# Point mutations in a minibinder against a DUF3081 protein

The target is a DUF3081 domain-containing protein from Colwelliaceae.

Target sequence: MTNNILKYKDFLYIFNLIQTKGTKLGGEYEFLGIRAQHDFDGYTCWLTYKDLTITLLFHSKFDVQFDKKETFNEFYKKVNSLIALN

Starting binder sequence: GDYVDLTAEVDGETVRARVEFDAPRRVIRISANGEETTIPVDVRDVEIVAAKPRVDVDDGILYARVLMRVRDPDGDEVTFIADAEVPLRPQ

Computed backbone of the complex, before any changes:
């Protein structure tokens, strides 16, 4: 029950938000500590935050990598706050 | 506009579908077996320079991903991505 569920539409909302609100550093955009990247064709895109990497695969599947679960919980709370402000 | 036609097998029946990105209306339009679903793409204050839909079907669900090259008023070009999914129903 403690699995915070990130919806793919919320992932993409944040991804696009970083592209417009973020600052370009080293060839990628960053906003509030979250970085957004995609491959050449956009088939795969991902967000990074501290030790967390979330990859959005085709078919609405996520690959989630982190060392500390607290990082994911921080990210999830930050995402929800950004969505709520709009 | 730009579209992709595909066929898929759902419960042993062939389903024909079309996925279209309508840039002026900023929607993904999916039609299959006489039914149409329109999914809005939340982009504004940007110019859509190009868009390319990609489509696949898995377990009776059509997945669409549209890569958009967009330009903001400052002339910077960035990538927006929109997804849609629709369950397919054989007739």
């Amino acid at each position: 029950m403690t699995n915070n569920i990130l919806k793919y539409k919320d992932f993409l909302y944040i991804f696009n938000l970083i592209q417009t609100k973020g600052t370009k550093l080293g060839g990628e955009y960053e906003f509030l500590g979250i970085r957004a990247q995609h491959d050449f064709d956009g088939y795969t895109c991902w967000l990074t935050y501290k030790d967390l990497t979330i990859t959005l695969l085709f078919h609405s599947k996520f690959d989630v990598q982190f060392d500390k679960k607290e990082t994911f919980n921080e990210f999830y709370k930050k995402v929800n706050s950004l969505i709520a402000l709009n | 506009g730009d579209y992709v036609d595909l066929t898929a097998e759902v419960d042993g029946e062939t389903v024909r579908a079309r996925v279209e990105f309508d840039a002026p209306r900023r929607v993904i339009r999916i039609s299959a077996n006489g039914e149409e679903t329109t999914i809005p793409v939340d982009v504004r204050d940007v110019e859509i320079v190009a868009a390319k839909p990609r489509v696949d079907v898995d377990d009776g669900i059509l997945y669409a991903r549209v890569l958009m090259r967009v330009r903001d008023p400052d002339g910077d070009e960035v990538t927006f991505i929109a997804d849609a999914e629709v369950p397919l129903r054989p007739q």

All structures and effects on binding are computed, so they are plausible estimates rather than measurements.

## The binder's strand 3

The first variant mutates binder Ser31 to Asp, at a position with no lasting contact with the target. The mutation is predicted to be tolerated, with affinity about unchanged. The aspartate does not engage the target either, which probably explains why the added charge matters little. The starting design remains the current lead.

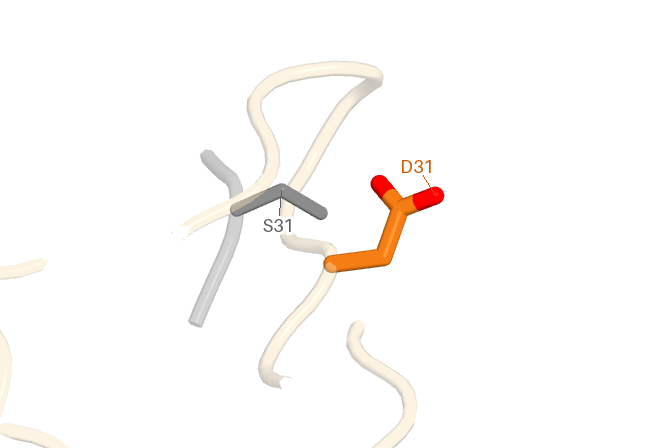
Ser31 to Asp is shown with the old side chain in gray and the new one in orange, while target residues, blue in these close-ups, are too distant to appear. Dashes in these pictures mark polar contacts in a single prediction; a bond that most other predictions lack is treated as absent in the text.

## Strand 7 and the facing target surface

Binder Glu85 to Ser shortens an acidic side chain that only grazes target Ser60. Predicted affinity falls, and the mutation is dropped. The variant has no reliably modelled binding arrangement, and the glutamate's marginal contact does not explain why.

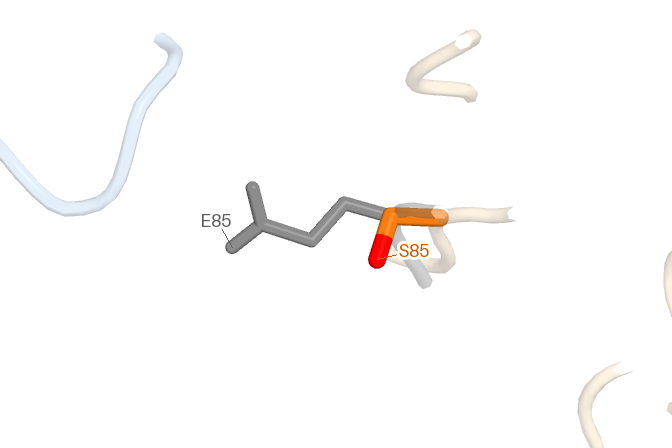
Glu85 to Ser is shown with the old binder overlaid on the new pose and no target residue close enough to draw.

Binder Ala82 to Leu enlarges a residue in light contact with target Leu12. This variant is predicted to bind worse than the starting design, and its placement on the target is uncertain. There may be too little room here for a leucine.

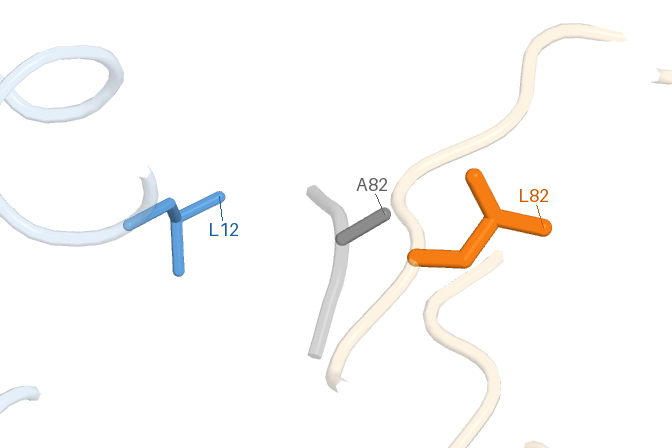
Ala82 to Leu is shown beside target Leu12.

Binder Ile81 to Ser replaces a residue that rests against target Leu12, Phe15 and Cys45 and hydrogen bonds through its backbone to target Asn16. The mutation is predicted to be damaging and is not kept. No dependable complex emerges. Serine retains the backbone groups, so the likely cost is the loss of a branched hydrocarbon covering a nonpolar patch.

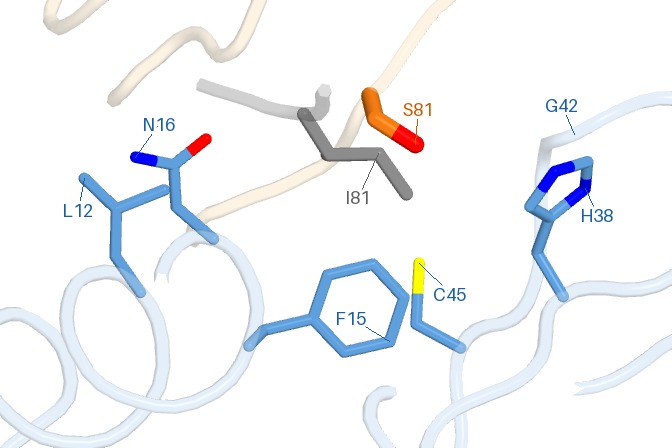
Ile81 to Ser is shown among target Leu12, Phe15, Asn16, His38, Gly42 and Cys45.

Binder Phe80 to His alters a ring that lies against Asn16, Gln19 and Thr20 on a target helix. The variant is expected to be a weaker binder than the starting design, and its contacts cannot be assigned with confidence. Although these target residues are polar, their carbon atoms offer a packing surface that the more polar histidine may suit poorly.

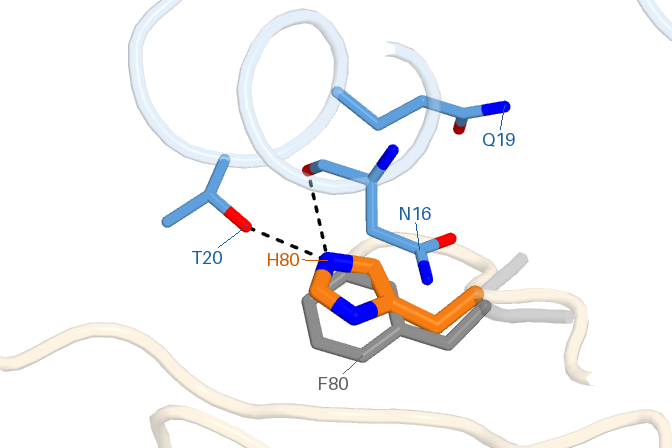
Phe80 to His is shown with target Asn16, Gln19 and Thr20.

Binder Phe80 to Ala removes the ring from that same helical surface. Predicted affinity falls relative to the starting design, and the binder finds no well-defined position. A methyl group is probably too short to pack against the helix.

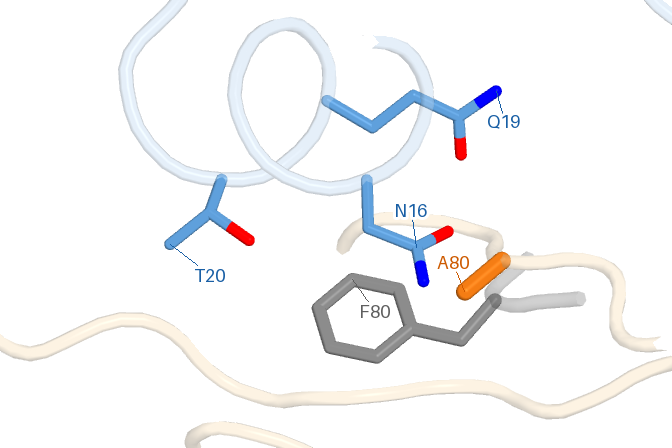
Phe80 to Ala is shown facing target Asn16, Gln19 and Thr20.

Binder Phe80 to Gln exchanges the ring on target Asn16, Gln19 and Thr20 for a flexible amide. This is predicted to be damaging, so the current lead is unchanged. The modelled complex is uncertain, but the result suggests that hydrogen bonding capacity does not make up for lost nonpolar surface here.

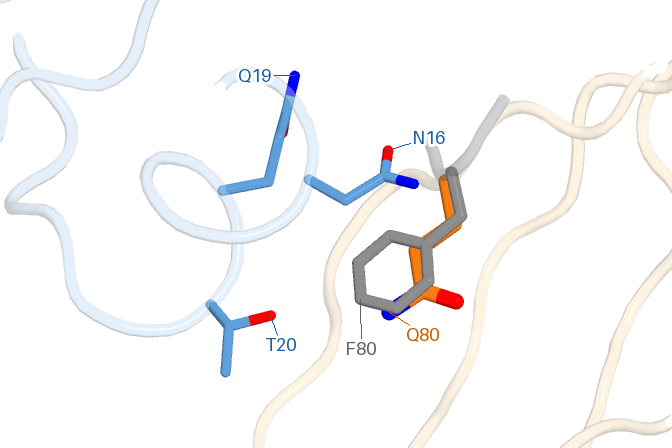
Phe80 to Gln is shown next to target Asn16, Gln19 and Thr20.

Binder Thr79 to Ser takes a methyl group from a residue that both leans on and hydrogen bonds to target His38. The variant is predicted to bind worse and is set aside. Its binding geometry is unresolved. Because the hydroxyl survives, the loss may reflect the methyl's packing or threonine's greater preference for a β-strand.

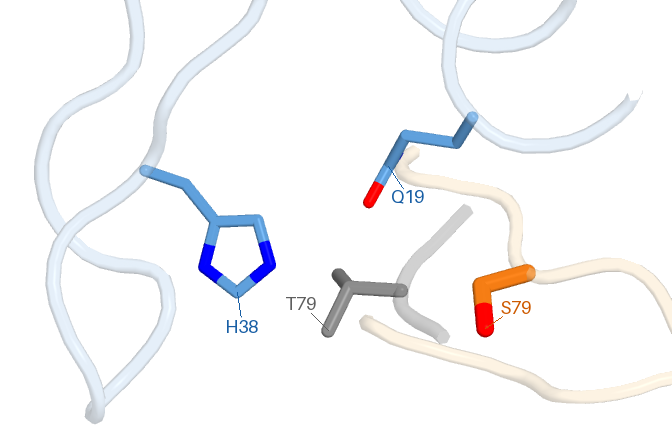
Thr79 to Ser is shown with target Gln19 and His38.

Binder Phe80 to Leu substitutes a branched aliphatic side chain for the ring contacting target Asn16, Gln19 and Thr20. Predicted affinity rises sharply, and this variant becomes the current lead. Leucine touches the same residues, while neighbouring binder Thr79 gains a backbone hydrogen bond to target Gln19. Leucine is less polar than histidine or glutamine, longer than alanine and smaller than phenylalanine, so it may preserve packing while letting the strand settle against the helix.

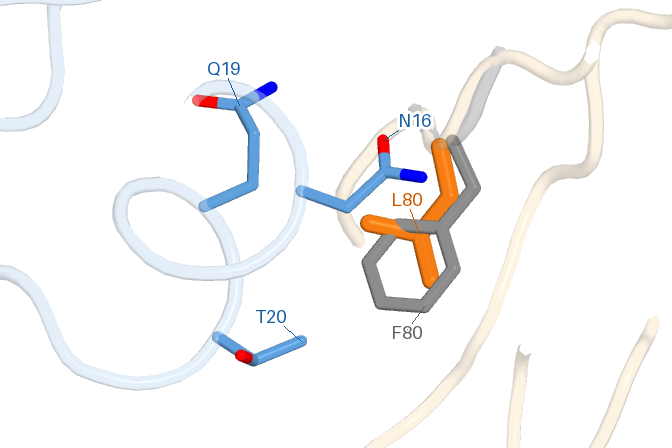
Phe80 to Leu is shown against target Asn16, Gln19 and Thr20.

With Leu80 carried forward, binder Val78 to Ala trims a side chain that sits against target Gln19 and Tyr29. The mutation is predicted to be strongly damaging and is discarded. Alanine still reaches both residues, but the binder moves. Its Lys52 and Asp76 now meet target Tyr43 and Lys24, respectively, while its Arg54 loses target Asp41 and Tyr43 and its Asp56 leaves target Phe58. Valine's bulk may help set the position of the whole sheet.

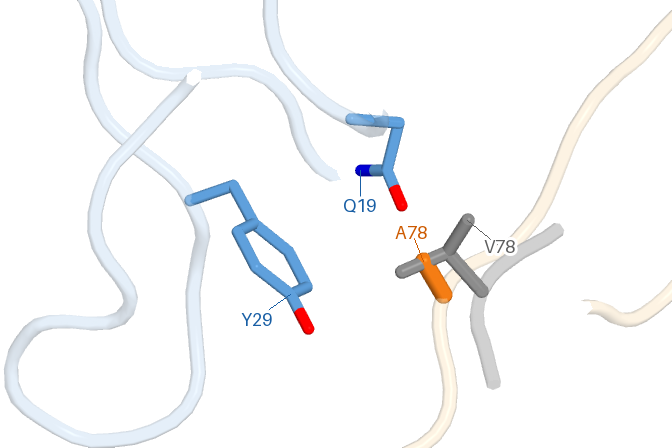
Val78 to Ala is shown with target Gln19 and Tyr29.

## Strands 5 and 6, and outlying strand 1

Binder Arg54 to His changes a strand 5 residue that lies along target Tyr43 and hydrogen bonds to the backbone of target Asp41. The variant is expected to be a much weaker binder than the current lead. It cannot be placed reliably, but histidine, being shorter and mostly neutral, probably cannot reproduce arginine's combination of reach and hydrogen bonding.

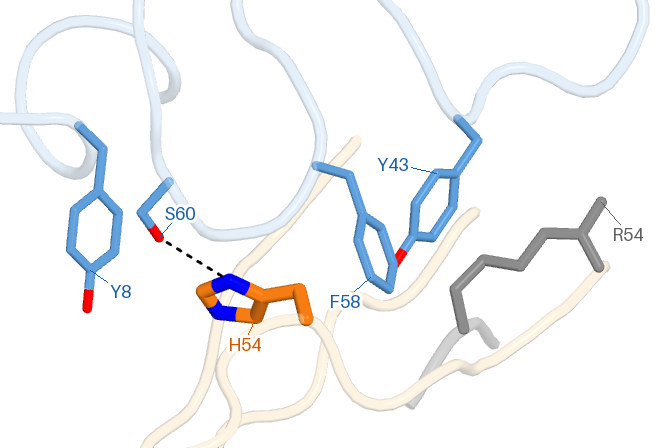
Arg54 to His is shown with the old binder overlaid on the new pose, near target Tyr8, Tyr43, Phe58 and Ser60.

Binder Ala64 to Val adds bulk at a strand 6 position that only brushes target Phe58. Predicted affinity falls steeply, and alanine stays. No trustworthy binding mode results. The faint contact does not account for so large an effect, although crowding within the binder is possible.

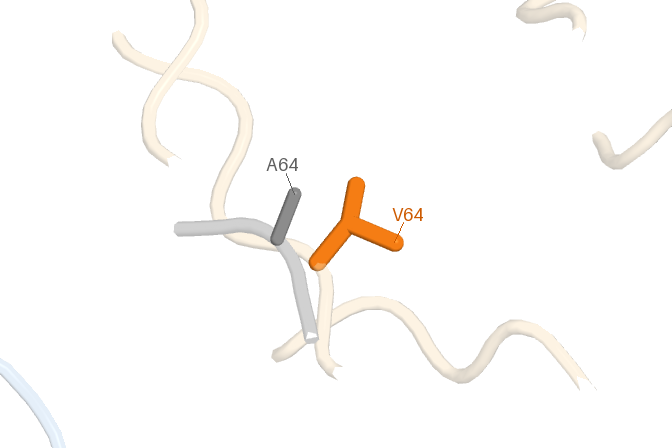
Ala64 to Val is shown with no target residue near enough to draw.

Binder Ala8 to Gly removes a strand 1 methyl group that has no persistent contact with the target. This variant is predicted to bind worse than the current lead. Glycine also stays clear of the target, so the effect is presumably indirect, perhaps through a more flexible strand.

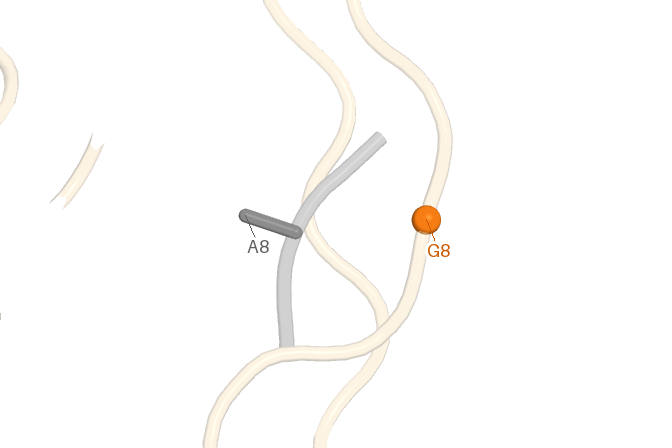
Ala8 to Gly is shown with the old binder superimposed on the new pose and no target residue within drawing range.

## The ends of strand 7

Binder Val78 to Leu lengthens the side chain that meets target Gln19 and Tyr29. Predicted affinity falls, and valine is retained. Leucine only skims target Gln19 and Thr20. Binder Pro40 and Val43 gain contacts with target Tyr13 and Thr20, respectively, and binder Asp42 forms a salt bridge with target Lys21. These gains apparently do not offset the losses: binder Arg54 gives up its hydrogen bond to the target Asp41 backbone, and target Gln19 loses its bond to binder Thr79 and its packing with binder Leu80.

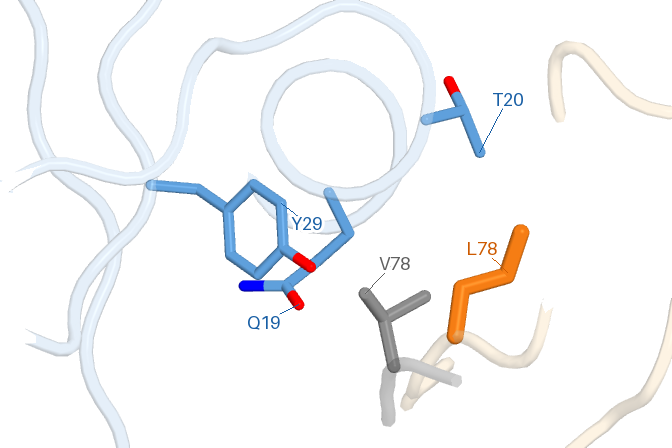
Val78 to Leu is shown with target Gln19, Thr20 and Tyr29.

Binder Val78 to Trp puts a large aromatic group where valine contacts target Gln19 and Tyr29. The mutation is predicted to be severely damaging and is not adopted. The complex is poorly defined. Together with the alanine and leucine variants, this suggests a site that fits valine's size and branching closely.

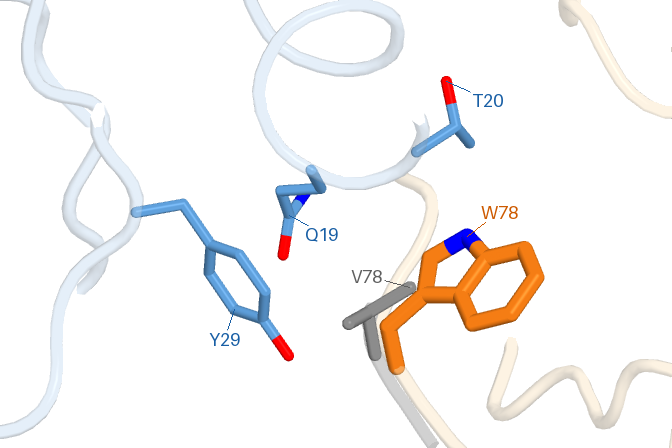
Val78 to Trp is shown beside target Gln19, Thr20 and Tyr29.

Binder Glu85 to Ser is now made in the Leu80 background, where the glutamate lightly touches target Tyr8 and Ser60. The variant is predicted to bind far worse than the current lead and has no dependable placement. The contacts again offer little explanation, though the negative charge could matter at longer range.

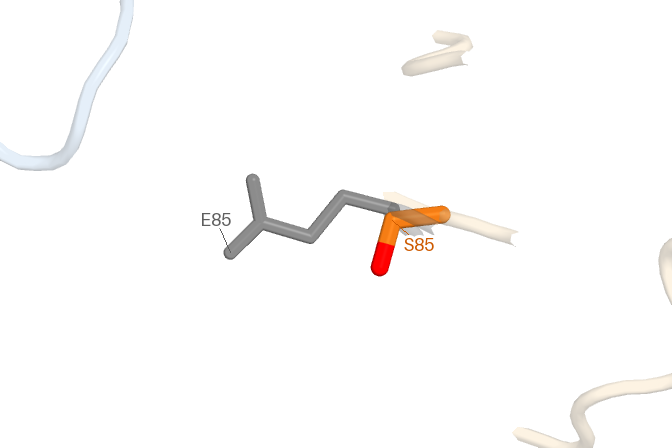
Glu85 to Ser is shown with the old binder laid over the new pose and no target residue close enough to include.

## Strand 6 and the surface around target Tyr43

Binder Arg65 to Asn shortens a side chain that hydrogen bonds to the backbone of target Gly42, Tyr43 and Leu57 and rests on target Leu56 and Phe58. The mutation is predicted to be highly advantageous, and it joins Leu80 in the current lead.

Asparagine keeps only the Phe58 contact, and the binder repositions so that strand 4 engages. Binder Thr37 hydrogen bonds to target Lys9, while binder Ile39 and Pro40 settle on target Leu12 and Tyr13, respectively. In exchange, binder Arg54 loses its bond to the target Asp41 backbone, binder Leu67 leaves target Gly42, and binder Leu80 leaves target Gln19. Despite its hydrogen bonds, the long arginine may have held the binder in an orientation that kept strand 4 from the target helix.

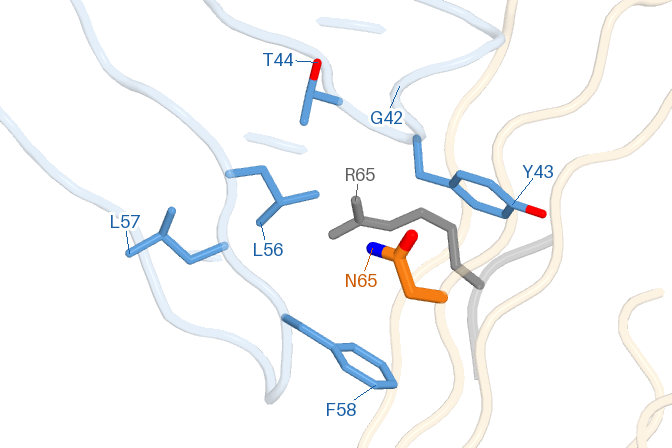
Arg65 to Asn is shown among target Gly42, Tyr43, Thr44, Leu56, Leu57 and Phe58.

Binder Leu67 to Ser replaces a side chain that, in the current lead, nestles among target Phe40, Tyr43, Thr44 and Cys45. The variant is expected to be a far weaker binder, so leucine stays. Serine hydrogen bonds to the backbone of target Asp41, and the binder shifts. Its Asp56 gains packing against target His59 and its Leu80 against target Gln19 and Thr20, but strand 4 loses target Lys9, Leu12 and Tyr13. Leucine probably provides a hydrophobic anchor that the new polar bond cannot replace.

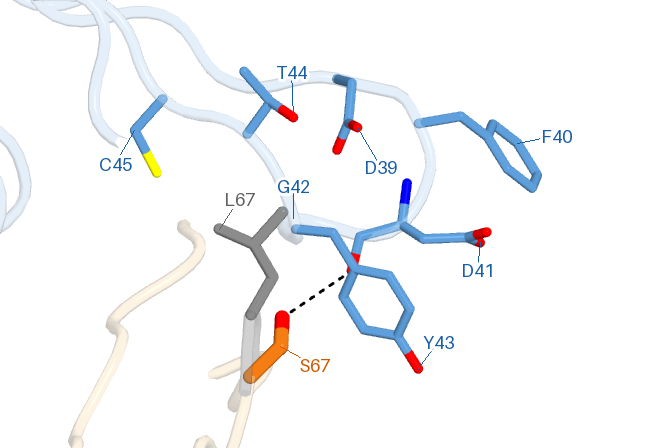
Leu67 to Ser is shown with the target segment from Asp39 to Cys45, including Phe40 and Tyr43.

## The interface as a whole

The best design overall carries Phe80 to Leu and Arg65 to Asn, and it is predicted to bind far better than the starting design, with a confidently modelled interface.

Final binder sequence: GDYVDLTAEVDGETVRARVEFDAPRRVIRISANGEETTIPVDVRDVEIVAAKPRVDVDDGILYANVLMRVRDPDGDEVTLIADAEVPLRPQ

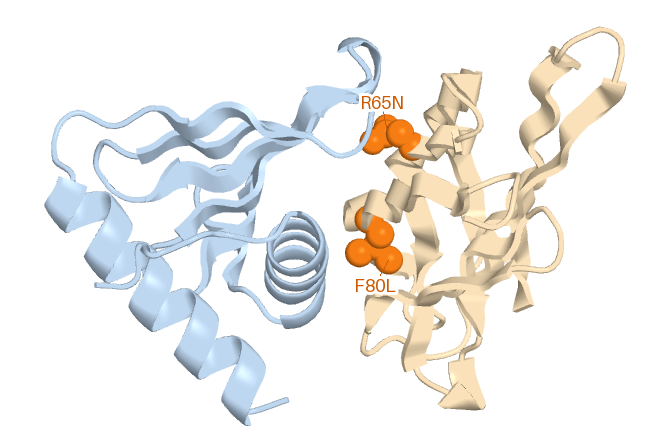
The final complex is shown with the target in pale blue, the binder in pale orange and the side chains that differ from the start as orange spheres.

The predictions favor medium-sized aliphatic side chains at the main packing sites. Binder Ile81 covers target Leu12, Phe15, Cys45 and Leu56, and binder Leu67 fills the surface around target Phe40 and Tyr43. Binder Val78 fits against target Gln19 and Tyr29, and binder Leu80 against target Asn16.

Among polar residues, they favor binder Thr79, which bonds to target His38 and Gln19, and binder Arg54, which reaches the target Tyr43 backbone. At binder position 65, compact asparagine is preferred to arginine, apparently because it lets strand 4 join the interface. Salt bridges from binder Asp42 to target Lys21 and from binder Lys52 to target Asp41 also appear, as do contacts from binder Asp56 and Tyr63 to target Phe58 and His59, though no variant mutates these residues.

The predictions argue against small or polar replacements at the hydrophobic anchors, resizing Val78, and adding bulk at Ala64 or Ala82. They also favor keeping binder Ala8 and Glu85, since a residue with little or no target contact is not necessarily free to change.